The target is a DUF3263 domain-containing protein from Rhodococcus.

Target sequence: MHLKNRKSHVLADTNDRFDRQMLEFALRWHPYGGGSSRLIFEEFGMDAPTYFSKLARILDADRSITSEKTRAAIRGVCAVRLHR

Starting nanobody, numbered sequentially along the chain: QVQLQESGGGLVQAGGSLRLSCAASGRPVANMIVGWYRQAPGKEREFVATILLNGITNYADSVKGRFTISRDNAKNTVYLQMNSLKPEDTAVYYCAAADAFDDPELPYRASGYDYWGQGTQVTVSS

The predicted pose of the binder on its target:
């Protein structure tokens, strides 16, 4: 029981952790433009278009950010940074 | 290509009010961090007010409670409402904008902004 829960927790924790890190970064930086390409590469090892594309998908799937105003603001930053 | 044009400056008596406008073209103001700066003769350009992408506003201590920055997305314009004007507010006022910052302190520094208007003179007489 504990070992199964710990393994499942580690796998979910790993996936949740990366998605959570991307959401936390977005919460921090969306008022300031969402983070520069340099900061995004340093933090996540990905280019800005990849980051904002993944962030938009994560926002749709993960409801941990409960403010719809904030979610809309972050989604707007994704659109701007993806030149949409 | 982003262009900013200030208007609304002029001569006003102490205690009076003015509203400055910063009309943007080339990009929606909703997608930019916008600030107001001012420069009096013989002084450095100083921070006045900023409005972040999420709508949070911040003000220099010297203007807090008297000045209000706001954004009208339909008119693609940012305003600076200036009330209870003092002779010390006499300066050229500049509108500035940036797409993104790498440092939360950059909105308060002129060097953080990429686009600038040409300025509008505000003169407050005693």
């Amino acid at each position: 029981m504990h070992l199964k829960n710990r393994k499942s927790h580690v796998l979910a924790d790993t996936n949740d952790r990366f998605d959570r890190q991307m959401l936390e970064f977005a919460l921090r930086w969306h008022p300031y433009g969402g983070g520069s390409s340099r900061l995004i590469f340093e933090e996540f090892g990905m280019d800005a278009p990849t980051y904002f594309s993944k962030l938009a998908r994560i926002l749709d799937a993960d409801r941990s950010i409960t403010s719809e105003k904030t979610r809309a603001a972050i989604r707007g930053v994704c659109a701007v940074r993806l030149h949409r | 290509q982003v262009q900013l044009q200030e208007s609304g400056g002029g001569l006003v008596q102490a205690g009076g009010s003015l509203r400055l406008s910063c009309a943007a073209s080339g990009r929606p103001v909703a997608n930019m961090i916008v600030g107001w700066y001012r420069q009096a003769p013989g002084k450095e350009r100083e921070f006045v007010a900023t409005i972040l992408l999420n709508g949070i506003t911040n003000y220099a201590d010297s203007v807090k409670g008297r000045f209000t920055i706001s954004r009208d997305n339909a008119k693609n314009t940012v305003y600076l409402q200036m009330n209870s004007l003092k002779p010390e507010d006499t300066a050229v006022y500049y509108c500035a904008a940036a797409d993104a910052f790498d440092d939360p302190e950059l909105p308060y520094r002129a060097s953080g902004y990429d686009y600038w208007g040409q300025g509008t003179q505000v003169t407050v007489s005693s």

All structures and changes in binding described here come from a model's predictions for each variant, and none is measured.

## Round 1: Phe101→Trp

The edit Phe101→Trp, in the nanobody's CDR3, ranks lower than the starting design. Phe101 rests against the target's Tyr32, and their backbones share a hydrogen bond. With tryptophan, the model cannot settle on a binding pose. The larger double ring may be hard to fit where two backbones come so close. The starting design remains the reference, the best variant so far and the one on which the next edit is made.

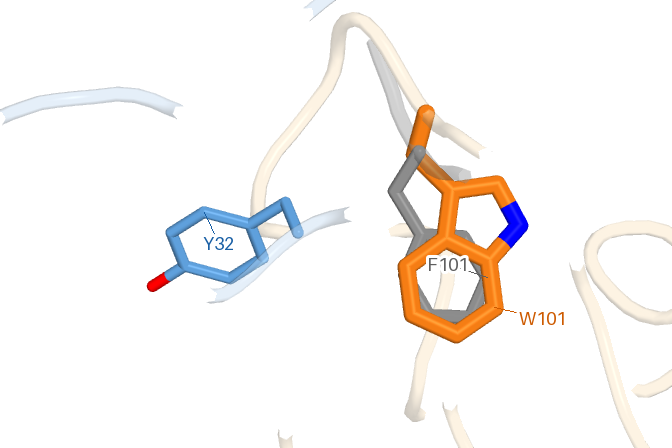
Phe101→Trp beside target Tyr32, with the old side chain in gray, the new one in orange and the target in blue. Each close-up shows one of several predicted models, with close polar atoms joined by dashes; some don't hold up in repeat predictions, and the text doesn't count them.

## Round 2: Leu52→Glu

With Leu52→Glu in CDR2, computed binding goes down sharply. Leu52 lies against the rings of target Pro31 and Tyr32, whereas the glutamate variant has no reliable placement. A likely reason is that a carboxylate must shed water to sit there, and these rings offer no positive charge in return. Leucine stays.

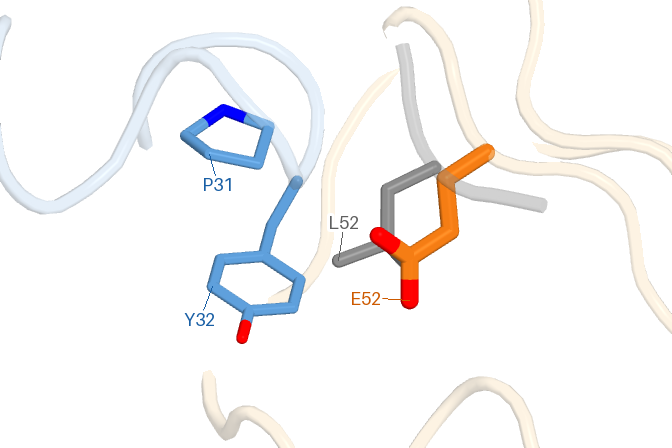
Leu52→Glu next to target Pro31 and Tyr32.

## Round 3: Ala100→Thr

Ala100→Thr, in CDR3, increases predicted affinity. Threonine touches target Gly33 just as alanine does, and the binder's Leu53 now reaches that glycine too. Because glycine has no side chain, it leaves the target's backbone open to close approach, and a modestly larger binder residue may fit it more snugly. The Thr100 variant becomes the reference.

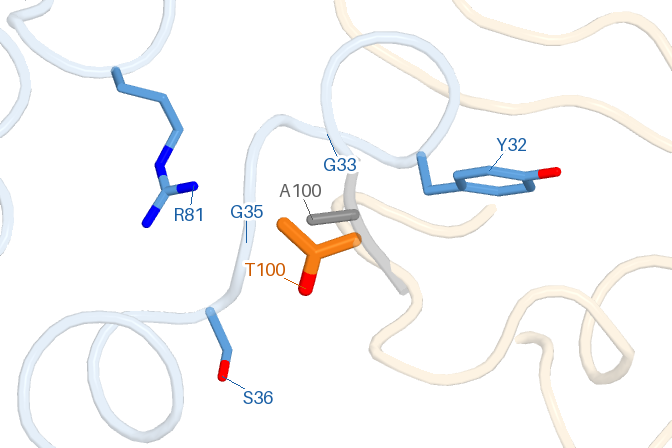
Ala100→Thr among target Tyr32, Gly33, Gly35, Ser36 and Arg81.

## Round 4: Thr100→Tyr and Phe101→Lys

The neighbouring CDR3 edits Thr100→Tyr and Phe101→Lys together rank far lower. In the reference, these positions meet target Gly33 and Tyr32 respectively, but the variant's pose is too uncertain to read contacts from. Tyrosine could crowd the target's backbone, and lysine puts a flexible, charged chain in place of an aromatic ring. Either or both could be responsible, and neither is kept.

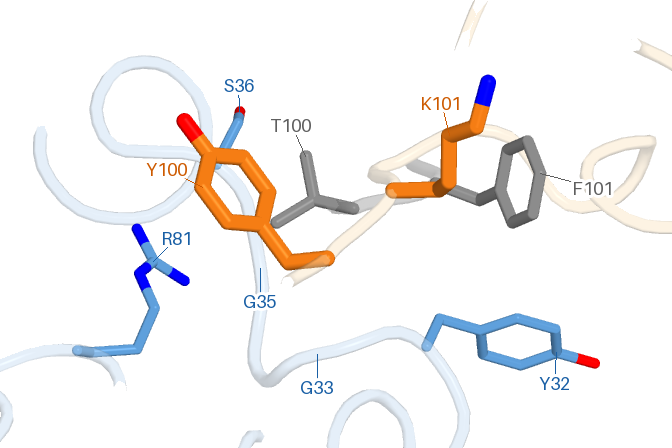
Thr100→Tyr and Phe101→Lys with target Tyr32, Gly33, Gly35, Ser36 and Arg81.

## Round 5: Thr100→Asn and Asp102→Asn

When CDR3 takes Thr100→Asn and Asp102→Asn, predicted affinity decreases steeply. In the reference, Asp102 hydrogen-bonds to both the backbone and side chain of target Ser36, forms a salt bridge with Arg38 and touches Leu39. The variant yields no dependable pose. Asparagine has nearly the shape of aspartate without its charge, which suggests that the charge matters, though replacing Thr100 beside target Gly33 may also contribute. The reference is unchanged.

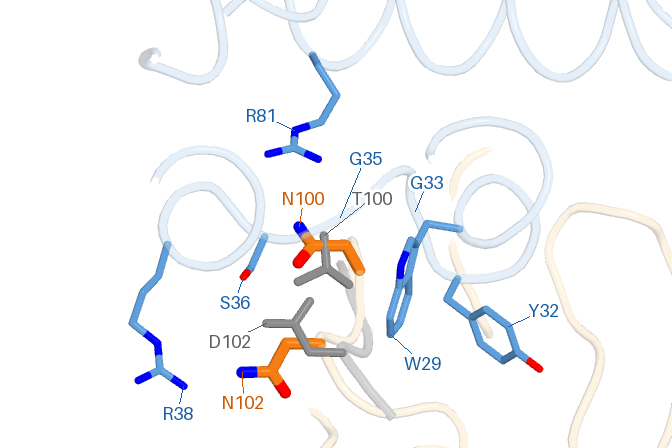
Thr100→Asn and Asp102→Asn near target residues including Gly33, Ser36 and Arg38.

## Round 6: Asn54→Asp, Ile56→Ser and Thr100→Glu

This round combines Asn54→Asp and Ile56→Ser in CDR2 with Thr100→Glu in CDR3, and computed binding goes up. Glu100 keeps the contact with target Gly33 and adds a salt bridge to Arg84. Asp54 stays against target Pro31 but no longer meets His30, while position 56 has no consistent target contact before or after. Elsewhere, the binder's Phe101 loses its packing against target Tyr32.

The new charge pair is a plausible source of the gain, but this round cannot separate the edits. All three enter the reference.

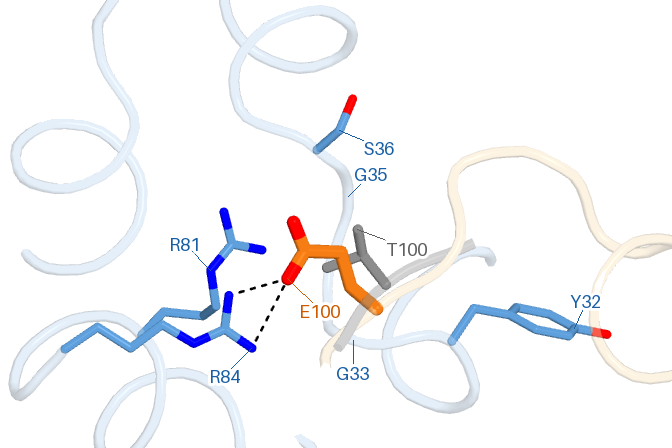
Thr100→Glu with surrounding target residues, including Gly33, Ser36 and Arg84.

## Round 7: Glu100→Ser

On its own, Glu100→Ser ranks lower. Serine still touches target Gly33, but it is short and uncharged, so the salt bridge to Arg84 disappears. The binder's Asp102 also loses contact with target Leu39. This supports the idea that glutamate's reach and charge are useful in this setting, and the reference keeps Glu100.

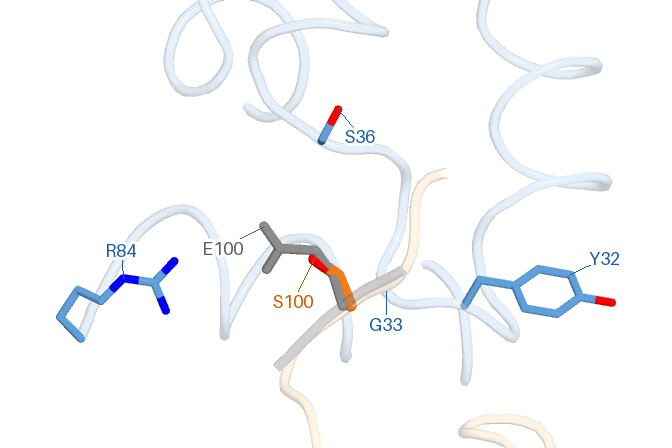
Glu100→Ser alongside target Tyr32, Gly33, Ser36 and Arg84.

## Round 8: Asp54→Phe, Asp99→Tyr and Pro104→Lys

Asp54→Phe in CDR2 arrives with Asp99→Tyr and Pro104→Lys in CDR3, and predicted affinity decreases. Where Asp54 meets only target Pro31, phenylalanine also covers His30, Ala73 and Val77. Tyr99 remains against target Arg84 but lacks the backbone hydrogen bond that Asp99 makes to it. Lys104 touches target Trp29 and Tyr32, as proline does.

A broader contact surface therefore does not guarantee a higher rank. The missing hydrogen bond, the loss of proline's rigidity or the bulk at position 54 could each carry a cost. All three edits are dropped.

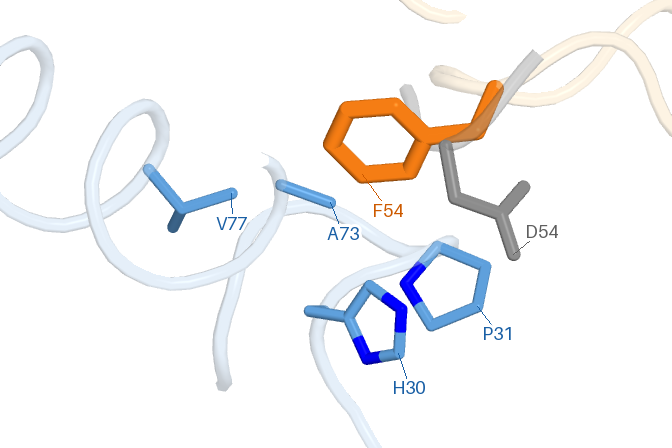
Asp54→Phe with target His30, Pro31, Ala73 and Val77.

## Round 9: Asn31→Gly

Asn31→Gly removes a side chain from CDR1, and the variant ranks higher. Asparagine sits against Val80 in a target helix, while glycine only grazes it. The binder's Arg27 also comes close to target Arg84, a pairing of like charges that would not normally help. The contacts do not explain the gain, although glycine may relieve crowding or let the loop relax. Gly31 is carried forward.

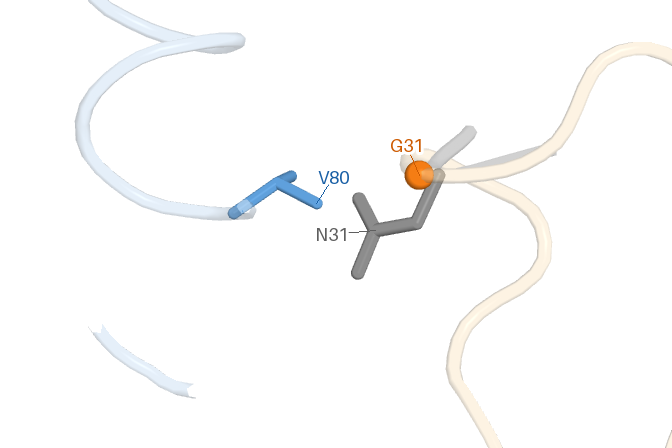
Asn31→Gly opposite target Val80.

## Round 10: Asp54→Ser and Asp102→Arg

Pairing Asp54→Ser in CDR2 with Asp102→Arg in CDR3 sends computed binding far down. The reference has Asp54 on target Pro31 and Asp102 bonded to target Ser36 and Arg38, but the model cannot place the variant with any certainty. Arginine would bring a positive charge toward Arg38 and remove the carboxylate that accepts hydrogen bonds from Ser36. That reading agrees with round 5, though a second edit again clouds it. The reference stands.

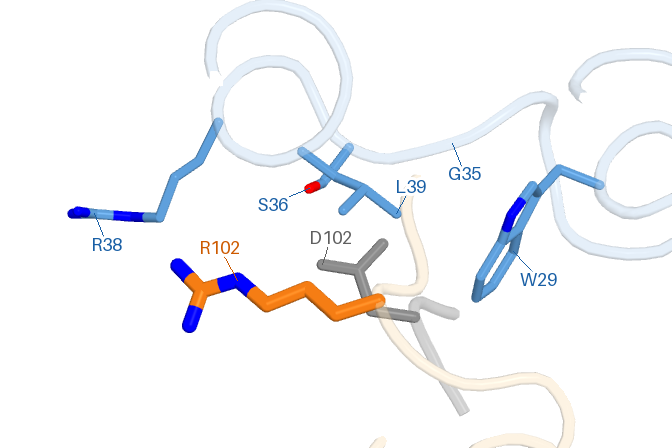
Asp102→Arg among target Trp29, Gly35, Ser36, Arg38 and Leu39.

## Round 11: Asp99→Glu and Glu100→Thr

After Asp99→Glu and Glu100→Thr in CDR3, predicted affinity increases. Both positions give up their links to target Arg84, including the salt bridge, and Glu99 merely brushes target Tyr32 and Gly33. Thr100 adds target Gly35 to the Gly33 and Ser36 contacts that glutamate makes in the reference, and the binder's Phe101 settles back against target Tyr32.

A closer fit along this target loop may outweigh an exposed charge pair, which water tends to weaken. The credit belongs to the two edits jointly, and both join the reference.

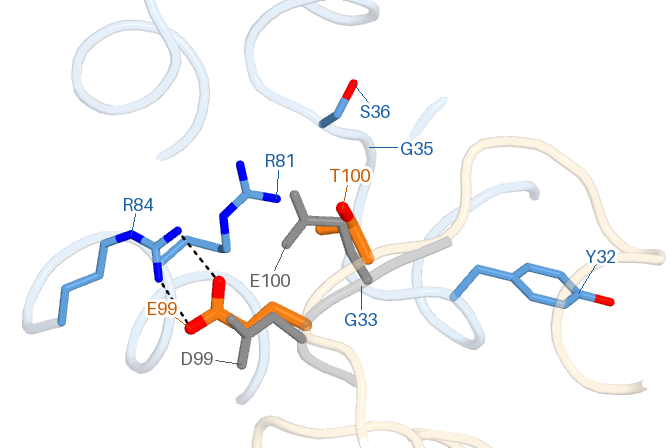
Asp99→Glu and Glu100→Thr with target Tyr32, Gly33, Gly35, Ser36, Arg81 and Arg84.

## Round 12: Leu53→Phe and Phe101→Leu

The variant with Leu53→Phe in CDR2 and Phe101→Leu in CDR3 ranks lower. Phe53 preserves the backbone hydrogen bond and packing with target Pro31 and extends to Gly33, Gly76, Val77 and Val80. Leu101 keeps the backbone hydrogen bond to target Tyr32 but loses the packing against it. Leucine may be a poor substitute for the ring, or Phe53 may crowd the target helix. Neither edit is retained.

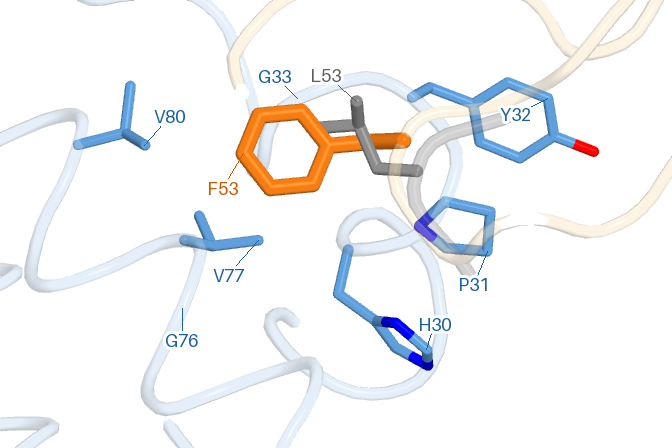
Leu53→Phe near target residues including Pro31, Gly33, Gly76, Val77 and Val80.

## Round 13: Gly31→Asp

With Gly31→Asp in CDR1, computed binding goes down. Aspartate restores a fuller contact with target Val80, yet the binder's Thr100 loses touch with target Gly35 and Ser36. One interpretation is that a side chain here props the nanobody against the helix and disturbs the fit of CDR3. The reference keeps glycine.

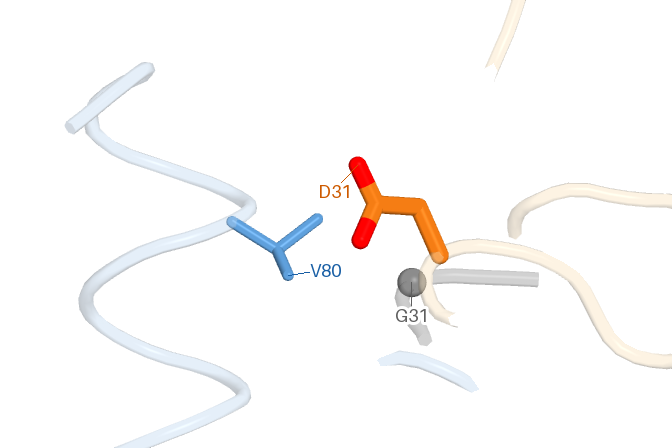
Gly31→Asp beside target Val80.

## Round 14: Asp54→Tyr and Pro104→Ile

Asp54→Tyr in CDR2 and Pro104→Ile in CDR3 bring a large decrease in predicted affinity. Tyr54 leaves target Pro31 for His30, Ala73 and Val77, hydrogen-bonding to the backbones of the last two. Ile104 retains proline's contacts with target Trp29 and Tyr32.

Other losses appear at unedited positions: Phe101 no longer packs against target Tyr32, and Asp102 loses both its bond to the target's Ser36 backbone and its contact with Leu39. As in round 8, a large residue at 54 accompanies the removal of Pro104, and either could unsettle CDR3. Both edits are discarded.

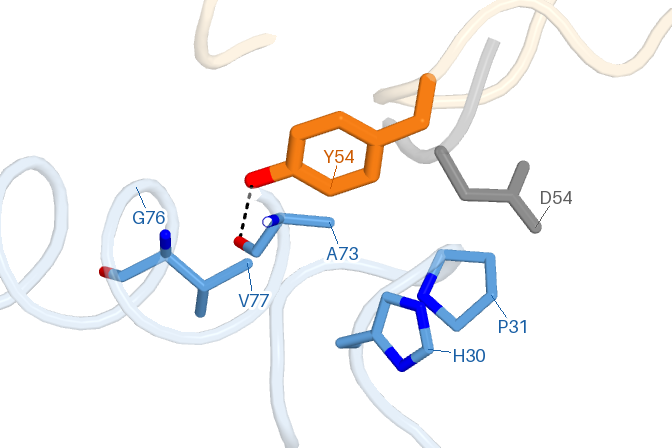
Asp54→Tyr with target His30, Pro31, Ala73, Gly76 and Val77.

## Round 15: Gly31→Met

Gly31→Met puts a long, nonpolar side chain in CDR1 and ranks lower. Methionine reaches target Gly76 and Val80, while the binder's Thr100 loses its contact with target Gly35. Glycine has now outranked an amide, an acid and a hydrophobic residue, which points to small size or backbone freedom as the useful property. Gly31 stays.

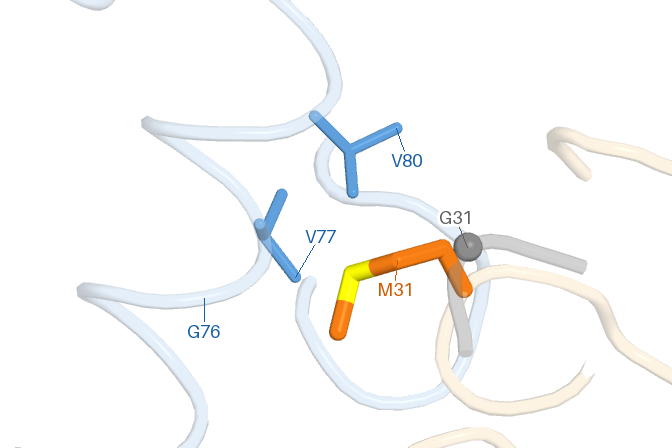
Gly31→Met next to target Gly76, Val77 and Val80.

## Round 16: Arg27→Thr

Arg27→Thr, also in CDR1, leaves computed binding about the same. Neither residue makes a lasting contact with the target. The approach to target Arg84 seen in round 9 is not a steady feature of the current reference, so there may be little repulsion to relieve. The reference retains Arg27.

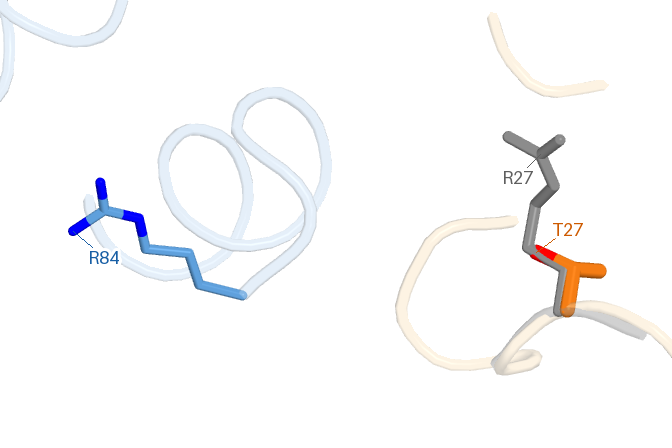
Arg27→Thr shown with target Arg84.

## Round 17: Asp54→Asn

Asp54→Asn returns this CDR2 position to its starting residue, and the variant ranks roughly level with the reference. Both side chains lie against target Pro31, so the negative charge seems unimportant here. The binder's Phe101 loses its packing against target Tyr32 at no clear cost, a caution against explaining a ranking by that contact alone. Asp54 is kept.

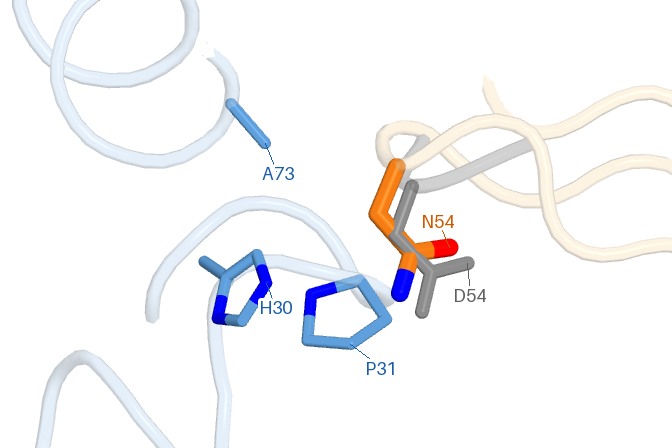
Asp54→Asn near target His30, Pro31 and Ala73.

## Round 18: Asp54→Trp and Asp102→Leu

With Asp54→Trp in CDR2 and Asp102→Leu in CDR3, predicted affinity decreases greatly. In the reference, Asp54 touches target Pro31, and Asp102 hydrogen-bonds to target Ser36 while resting against Leu39. No trustworthy pose emerges for the variant. Leucine's side chain cannot make those hydrogen bonds, and tryptophan adds considerable bulk, so both edits are suspect. Neither goes forward.

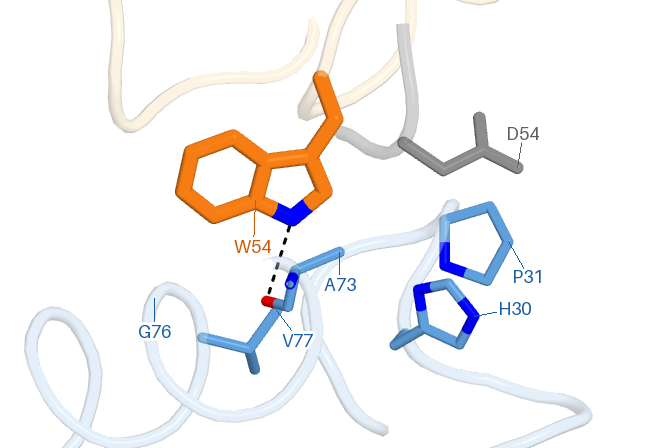
Asp54→Trp among target His30, Pro31, Ala73, Gly76 and Val77.

## Round 19: Phe101→Trp and Pro104→Met

The CDR3 pair Phe101→Trp and Pro104→Met ranks much lower. Trp101 only skims target Trp29, Tyr32 and Ser36, without phenylalanine's backbone hydrogen bond to Tyr32. The binder's Asp102 also loses its bond to the backbone of target Ser36. Met104 adds target Arg28 to the Trp29 and Tyr32 contacts, and the binder's Leu53 gains target Gly33, but this extra packing apparently cannot compensate. Tryptophan alone ranks lower in round 1, and losing proline may compound the problem. The reference is unchanged.

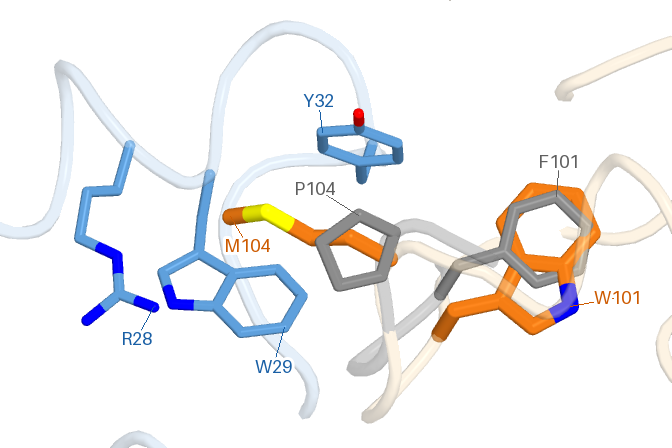
Phe101→Trp and Pro104→Met with target Arg28, Trp29 and Tyr32.

## The highest-ranked design

The best design overall is the reference from round 11: QVQLQESGGGLVQAGGSLRLSCAASGRPVAGMIVGWYRQAPGKEREFVATILLDGSTNYADSVKGRFTISRDNAKNTVYLQMNSLKPEDTAVYYCAAAETFDDPELPYRASGYDYWGQGTQVTVSS

It differs from the start by Asn31→Gly, Asn54→Asp, Ile56→Ser, Asp99→Glu and Ala100→Thr. It ranks far higher than the starting nanobody, and its interface is predicted with confidence.

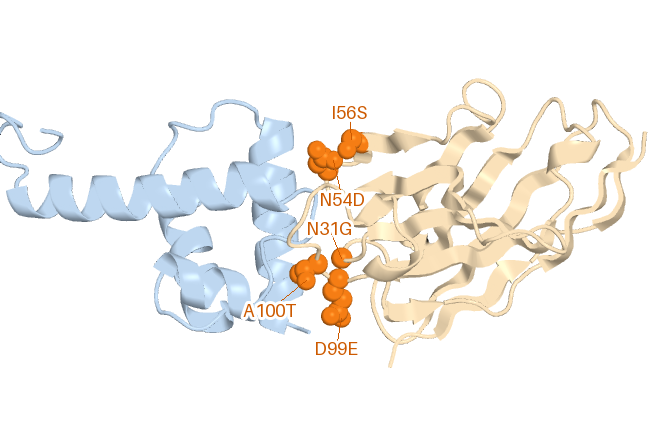
The whole final complex, with the target in pale blue, the binder in pale orange and the side chains that differ from the start as orange spheres.

## What this target wants from a binder

The predictions favor a binder that fits closely along the target's Pro31 to Ser36 stretch. The binder's Ile33, Leu52, Leu53, Phe101, Pro104 and Pro107 form a nonpolar surface around target Trp29, Pro31 and Tyr32, and the backbones of Leu53 and Phe101 hydrogen-bond to target Pro31 and Tyr32. Single edits support leucine over glutamate at binder position 52 and phenylalanine over tryptophan at 101.

At binder position 102 the predictions favor aspartate, whose hydrogen bonds to target Ser36 persist in the final design even though its salt bridge to Arg38 does not. Every variant lacking Asp102 ranks far lower, and every variant lacking Pro104 ranks lower or far lower, although neither residue is ever replaced alone.

Around this core, the favored binder residues are glycine at 31, facing target Val80, and threonine at 100, paired with Glu99. Glutamate at 100 also serves when it reaches target Arg84. Position 54 accepts aspartate and asparagine about equally.

The predictions argue against putting charge into the nonpolar patch, removing the carboxylate at 102 or adding a side chain at 31. They also give no support for reaching toward the target's Ala73 to Val80 surface with larger residues at binder positions 31, 53 or 54. Whether made alone or alongside other edits, such changes come with lower computed binding even when they add contacts.